Side-chain changes in a minibinder against a DUF2185 protein

How can a binder cover a nonpolar patch that is bordered by negative charge? On this DUF2185 domain-containing protein from Pseudomonadota, strands present phenylalanine, isoleucine and alanine side chains, while aspartates and glutamates lie close by. Burying nonpolar surface is generally favorable, but taking water away from a carboxylate has a cost.

Target sequence: MEKWTFPDPPNVAVFLDRGIVTRGDWIAYVSHDDDDGAWQFHTSETGPVDEGDAMIVSLQSVLRRDESLLALADLPEGWHAWRTSKSSPWQRAKSRPASSNDNE

Starting sequence of the 91-residue helical minibinder: EGGIKPIDIWALLVIINWLDDYLDRGEQGSAVFRSAVNLAAIILKRYESQGNGAIIKVLKLLEEYQRYGSVDVEELKSALKTLFRALKALQ

In silico complex, binder last:
């Protein structure tokens, strides 16, 4: 990729749901966390993600899988994005503050 | 606030599993490994003041890696295992 648009370097470690790699599941939810600047990429599954269901990869590798993510290069820390289908445009909002759900 | 935030427990467990796998393969020299170490250290620093020995031990070793580009692999793996078990107990 000749022009890199994310604020993070291409080799930054990010969280990725394992099913995106092992089953080819599409990416439905993205979080850019405000506490540590981490990026997370998740499928459309609802409910908590167990640590065995996630993996660490480089940001560059995720972008090679799904170029629609380039639209999120300016997603601020503390924001998240979602879409209802693989072909739907990304929607974004500021993440909810920590709550009982975040603390469970 | 007391304890460790559940999201941080999850993140640390994921990172520990991944770091352990890379250490088993001898791939601790990779740029992505260094990035994962940096992320884990940031999270662990939030809880350093709680005085938890497992957190402090891992953080010390990760900071050694950050400073010198190397670390005693067996010591780090052992410390990571202890921390993993402590974090699982909190879930």
């Amino acid at each position: 990729m000749e022009k890199w648009t994310f604020p993070d370097p291409p080799n930054v470690a990010v969280f990725l749901d394992r099913g995106i790699v092992t089953r080819g599941d599409w990416i439905a939810y993205v979080s850019h966390d405000d506490d540590d600047g981490a990026w997370q990429f998740h499928t459309s599954e609802t409910g908590p993600v167990d640590e065995g269901d996630a993996m660490i990869v480089s940001l560059q590798s995720v972008l090679r899988r799904d170029e629609s993510l380039l639209a999120l290069a300016d997603l601020p820390e503390g924001w998240h994005a979602w879409r209802t289908s693989k072909s739907s445009p990304w929607q974004r909002a500021k993440s909810r503050p920590a709550s009982s759900n975040d603390n469970e | 606030e007391g304890g460790i935030k559940p999201i941080d427990i999850w993140a640390l467990l994921v990172i520990i599993n991944w770091l352990d796998d890379y250490l088993d393969r001898g791939e601790q020299g990779s740029a992505v490994f260094r990035s994962a170490v940096n992320l884990a250290a940031i999270i662990l620093k939030r809880y350093e003041s709680q005085g938890n020995g497992a957190i402090i031990k891992v953080l010390k070793l990760l900071e050694e890696y950050q400073r010198y580009g190397s670390v005693d692999v067996e010591e780090l793996k052992s410390a990571l295992k202890t921390l993993f078990r402590a974090l699982k107990a909190l879930q």

All structures here, and the effect of every change, are inferred from computation rather than measured. Each step alters the template, meaning the best design so far. Changes always refer to the binder, and target residues are identified as such.

1. Problem: Predict the direction in which I15Y shifts affinity for the target. Solution: Downward; predicted affinity drops sharply. In the template, I15 on helix 1 rests against target F15. The tyrosine variant cannot be placed reliably on the target, so its contacts are unknown. A large ring with a polar hydroxyl probably fits poorly in the space that isoleucine fills. The template keeps I15.

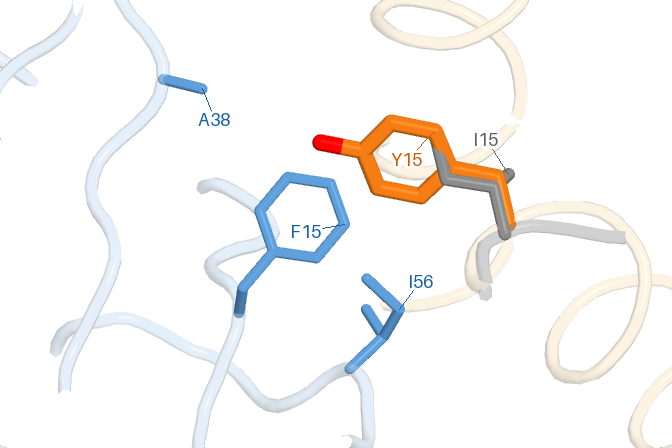
I15Y laid onto the template's pose near target F15, A38 and I56, with the old side chain gray, the new one orange and target residues blue. Each close-up shows one of several predicted models, with close polar atoms joined by dashes; the description keeps to bonds found in a majority of the models.

2. Problem: Does L39Y weaken predicted binding? Solution: Yes, greatly. L39 on helix 2 nestles against target F15, D36 and A38, where the nonpolar strands meet an acidic loop. With tyrosine there, no dependable bound arrangement emerges. The ring may be too bulky and rigid for this junction, and the change is dropped.

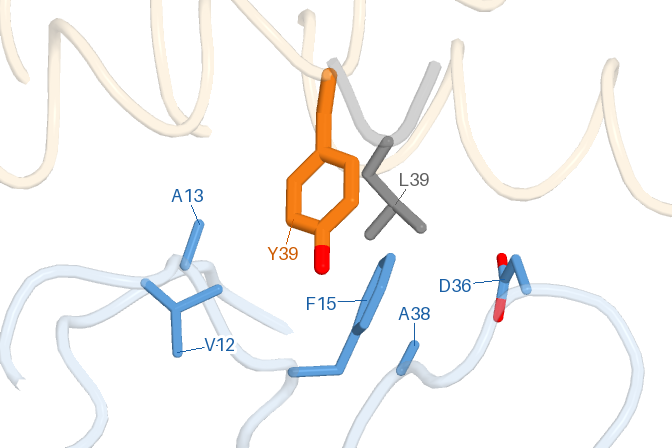
L39Y with target V12, A13, F15, D36 and A38.

3. Problem: Hypothetically, would L39K make this binder worse or better at binding the target? Solution: Far worse, by prediction. Lysine might seem a good partner for target D36, but the leucine it replaces also covers target F15 and A38. The modelled complex becomes uncertain, plausibly because a charge is costly to bury against those nonpolar groups. Leucine stays.

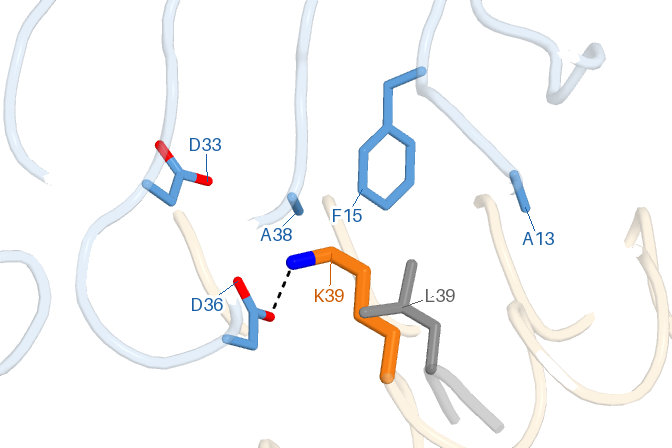
L39K with target F15, D33, D36 and A38.

4. Problem: How does the L39R variant compare with the template in affinity? Solution: It is predicted to fall far short. Arginine still touches target D36 and A38 and adds a hydrogen bond to the D36 backbone, but it loses leucine's contact with target F15. Binder D8 also ceases to sit near the like charge of target D36. Neither apparent benefit seems to repay the lost nonpolar contact, and the template is unchanged.

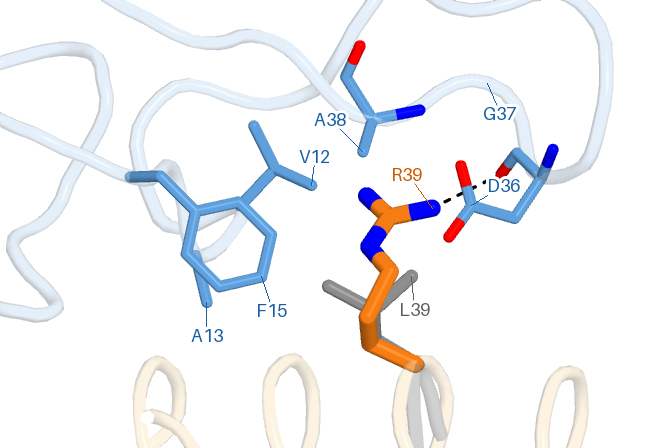
L39R with target F15, D36, G37 and A38.

5. Problem: In which direction does K5E shift affinity? Solution: Downward, and steeply, in the prediction. K5, in a loop ahead of helix 1, forms a salt bridge with target D35. The glutamate variant yields no trustworthy structure of the complex. Reversing the charge presumably turns an attraction into a repulsion, so K5 is kept.

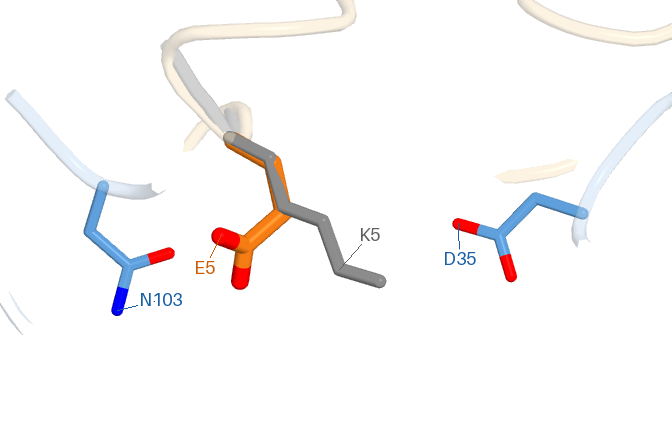
K5E laid onto the template's pose, with target D35 and N103.

6. Problem: Does K88N weaken binding? Solution: Yes, modelled binding is much weaker. K88 on helix 4 pairs with the carboxylate of target E51. Asparagine is shorter and neutral, and the variant has no well-defined position on the target. The likely cause is loss of that salt bridge. The template retains K88.

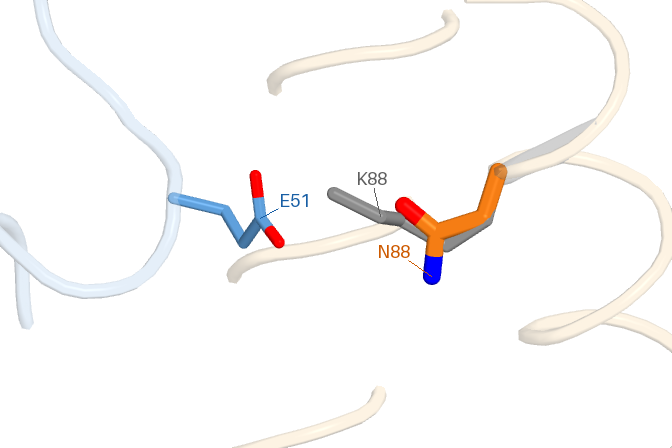
K88N laid onto the template's pose, with target E51.

7. Problem: Would V32H make the design a worse binder or a better one? Solution: It is expected to be far worse. V32 on helix 2 lies against target A13 and S58. Histidine puts a flat, polar ring in place of a branched hydrocarbon, which may suit this strand surface badly, although the complex is too uncertain to show how. The change is set aside.

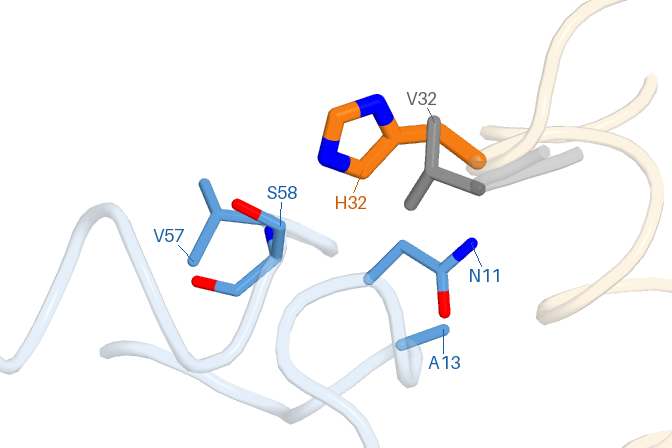
V32H laid onto the template's pose, with target N11, A13, V57 and S58.

8. Problem: How does P6Y compare with the template in affinity? Solution: Its computed affinity falls short. P6, at the start of helix 1, touches target D102, whereas tyrosine finds no lasting partner. Binder R46 loses its hydrogen bond to the backbone of target D35, and binder D8 is no longer close to target D36. Proline may help position this end of the helix beside the acidic loop, and it stays.

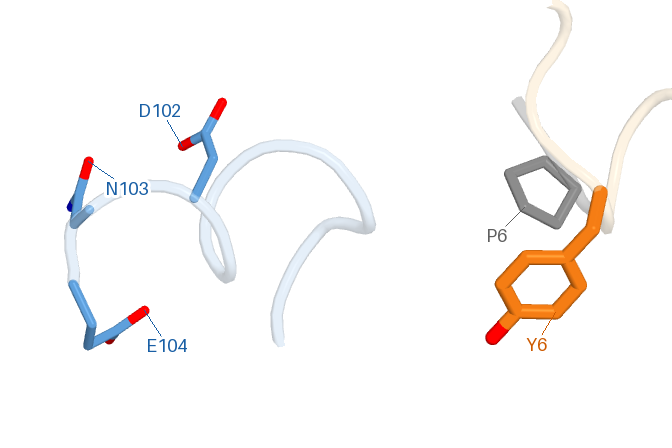
P6Y with target D102, N103 and E104.

9. Problem: Predict which way K5H moves affinity. Solution: Downward; a large drop is expected. Histidine is shorter than lysine and mostly uncharged at neutral pH, and the variant cannot be positioned with any certainty. Together with step 5, this suggests that avoiding repulsion is not enough and that the salt bridge to target D35 itself matters. K5 remains.

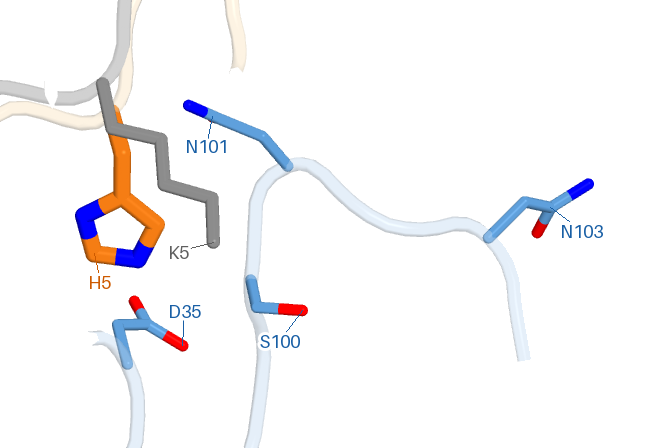
K5H with target D35, S100, N101 and N103.

10. Problem: Does A36V weaken binding? Solution: No, predicted binding looks about the same. A36 on helix 2 only grazes target A13, and valine brushes target A13 and I56 just as lightly. Binder I15 gains contact with target I56, while binder V32 loses contact with target A13 and S58. These shifts may offset each other, and the template keeps alanine.

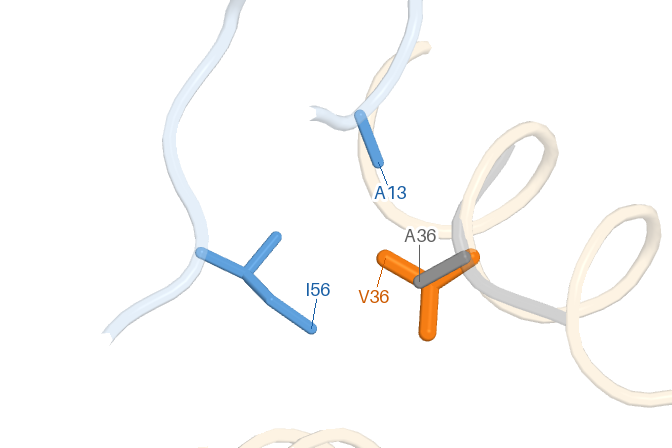
A36V with target A13 and I56.

11. Problem: Hypothetically, would L39A make binding worse or better? Solution: Much worse, as computed. Alanine is probably too short to fill leucine's place among target F15, D36 and A38, and no reliable complex results. With aromatic, charged and small replacements all faring poorly, the position appears to need both leucine's shape and its nonpolar character. L39 stays.

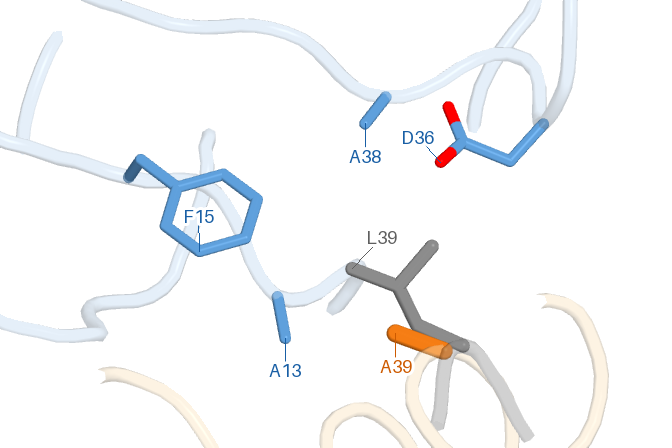
L39A laid onto the template's pose, with target A13, F15, D36 and A38.

12. Problem: How does the V32I variant compare with the template in affinity? Solution: It is predicted to outperform the template. Isoleucine keeps valine's contacts with target A13 and S58 and also reaches target V57. Elsewhere, binder D8 no longer sits close to target D36. Unlike histidine, isoleucine adds size while remaining branched and nonpolar, which probably covers the strands more fully. V32I joins the template.

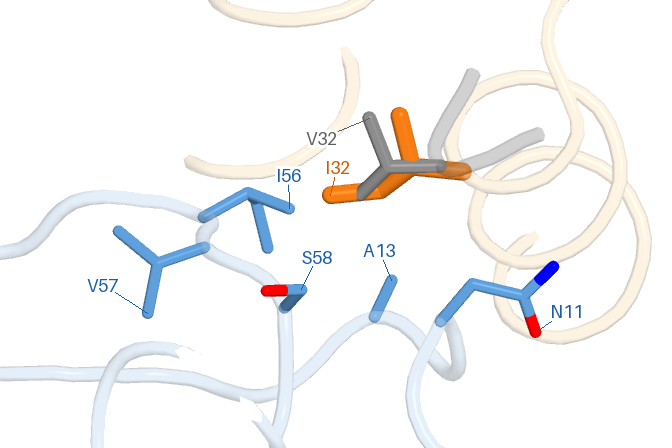
V32I with target A13, I56, V57 and S58.

13. Problem: In which direction does W18F shift affinity? Solution: Upward; modelled affinity rises. W18 on helix 1 leans on target I56 and donates a hydrogen bond to its backbone. Phenylalanine keeps the nonpolar contact and gives up the bond. The contacts alone do not explain the gain, though the smaller ring may settle more easily. W18F is carried forward with V32I.

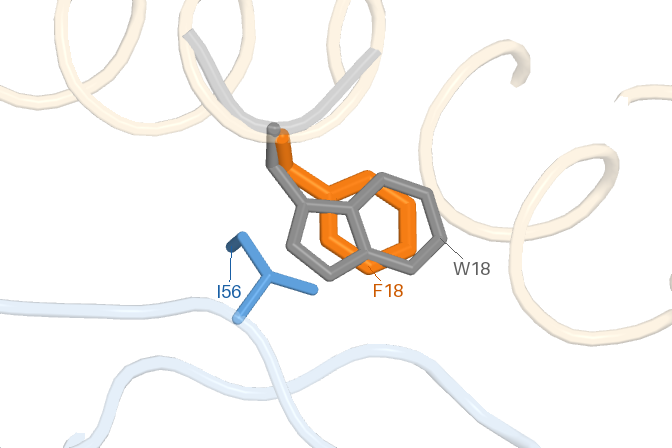
W18F with target I56.

14. Problem: Does F84R weaken binding? Solution: No, computed binding is essentially unaffected. F84 on helix 4 touches target E51 in the template. Arginine could in principle pair with that glutamate, but it makes no consistent contact with the target. The ring's contact therefore seems to contribute little. The change is not adopted.

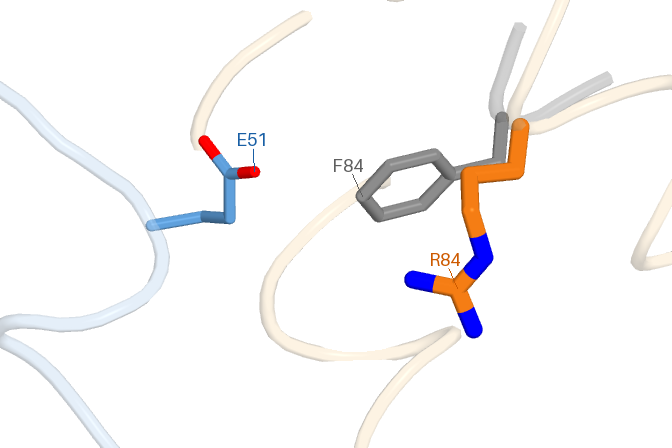
F84R with target E51.

15. Problem: Would Q28E make the design worse or better at binding? Solution: Neither, according to the prediction. Position 28 lies in a binder loop, where neither glutamine nor glutamate engages the target steadily. The added negative charge is probably too far from the target's acids to matter. Q28 is retained.

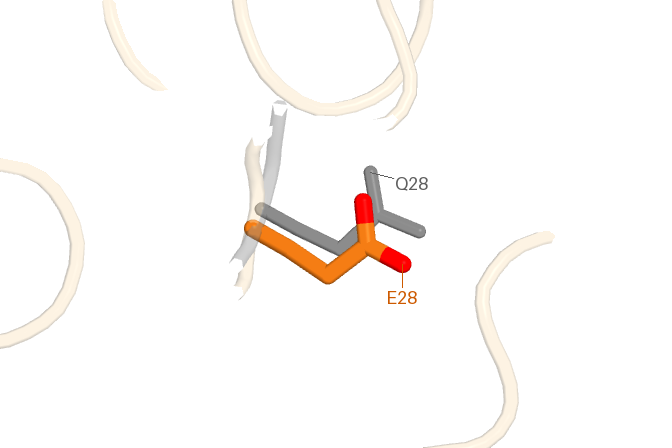
Q28E, with no target residue near enough to be drawn.

16. Problem: How does A11K compare with the template in affinity? Solution: Its expected affinity is higher. A11 on helix 1 touches target F15. Lysine preserves that contact and adds salt bridges to target D33 and D36, so its hydrocarbon stem and charged tip appear to suit the boundary between ring and acids. Binder W10 gains a hydrogen bond to the backbone of target D50, and binder I43 meets target D36, although binder D8 again approaches that like charge. A11K enters the template.

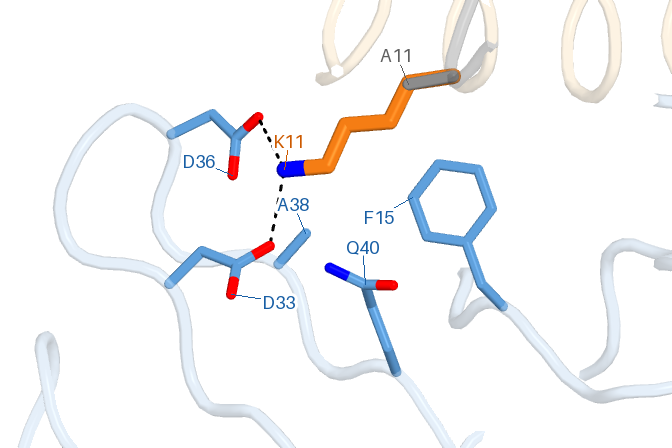
A11K with target F15, D33, D36, A38 and Q40.

17. Problem: Predict the direction in which A31K shifts affinity. Solution: Neither direction; predicted affinity is about unchanged. A31 on helix 2 contacts target N11, and lysine does the same without forming a salt bridge. A positive charge seems to add little when it has no acidic partner. The template keeps A31.

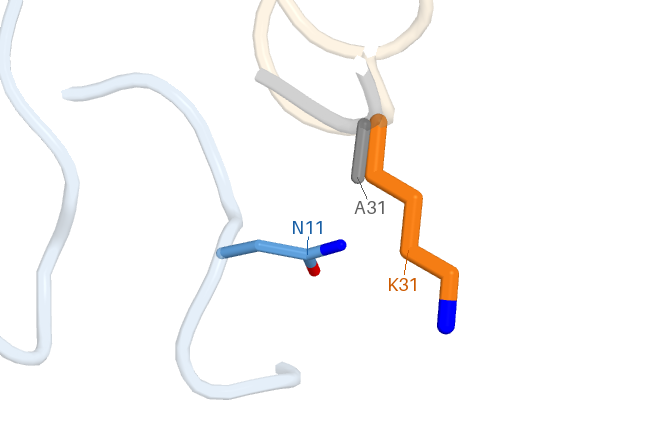
A31K with target N11.

18. Problem: Does W10Y weaken binding? Solution: No, modelled binding stays close to the template's. W10 on helix 1 lies against target F15, P48 and A54 and hydrogen-bonds to the backbone of target D50. Tyrosine loses that bond and instead rests among target V49, D50, E51 and A54. One set of ring contacts apparently substitutes for the other. W10 stays.

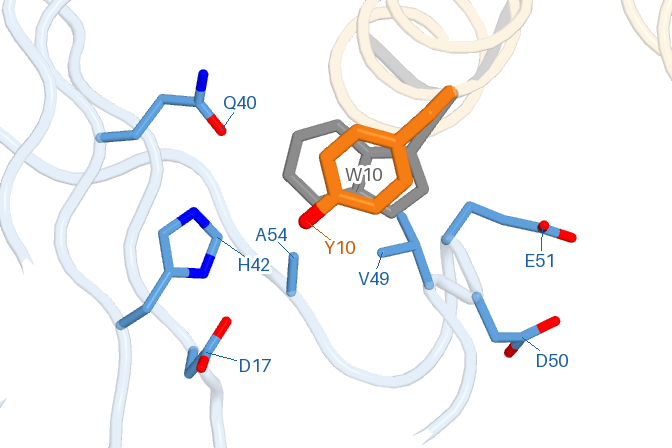
W10Y with target V49, D50, E51 and A54.

19. Problem: Hypothetically, would K11H make binding worse or better? Solution: Worse, by prediction. Histidine still touches target F15 and forms a hydrogen bond with target Q40, but the salt bridges to target D33 and D36 disappear. Binder W10 loses contact with target F15, and binder I43 and D8 are no longer close to target D36. The new hydrogen bond seems a poor substitute for charge pairing, and K11 is kept.

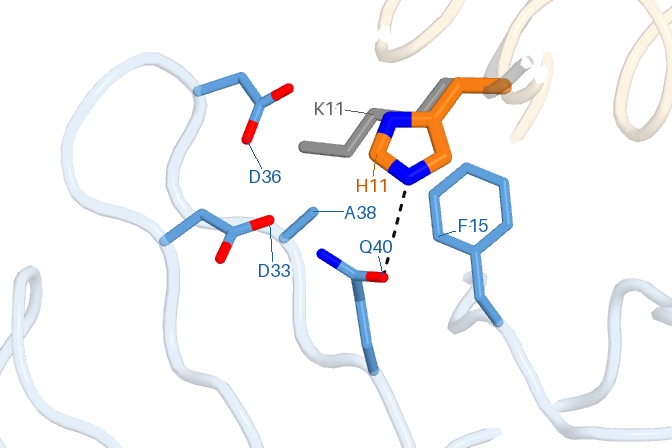
K11H with target F15, D33, D36, A38 and Q40.

The best design of the series carries A11K/W18F/V32I. It is predicted to bind far better than the starting design, and its interface is modelled with confidence.

Final sequence: EGGIKPIDIWKLLVIINFLDDYLDRGEQGSAIFRSAVNLAAIILKRYESQGNGAIIKVLKLLEEYQRYGSVDVEELKSALKTLFRALKALQ

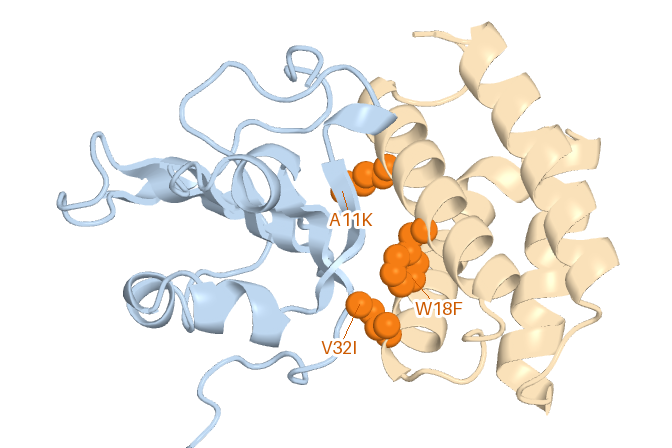
The whole final complex, with the target pale blue, the binder pale orange and the side chains of A11K/W18F/V32I as orange spheres.

For this target, the predictions favor a closely fitted nonpolar center built from helices 1 and 2. Binder W10, V14, I15 and L39 surround target F15, with leucine preferred at 39 over every alternative tried and either tryptophan or tyrosine acceptable at 10. Phenylalanine is favored over tryptophan at 18, against target I56, and isoleucine over valine at 32, against target A13 and I56 through S58.

Around that center, they favor long, positive side chains that reach a specific acid: K5 for target D35, K11 for target D33 and D36, and K88 for target D50 and E51. Binder R46 also pairs with target D36, and S35 hydrogen-bonds to the backbone of target A13, although these positions, like V14, are not varied here. The charges tried at 28, 31 and 84 find no partner and bring no predicted gain. The changes to avoid are polar rings at 15, 32 or 39, a charged or very small side chain at 39, tyrosine in place of P6, and loss of the positive charge at 5, 11 or 88.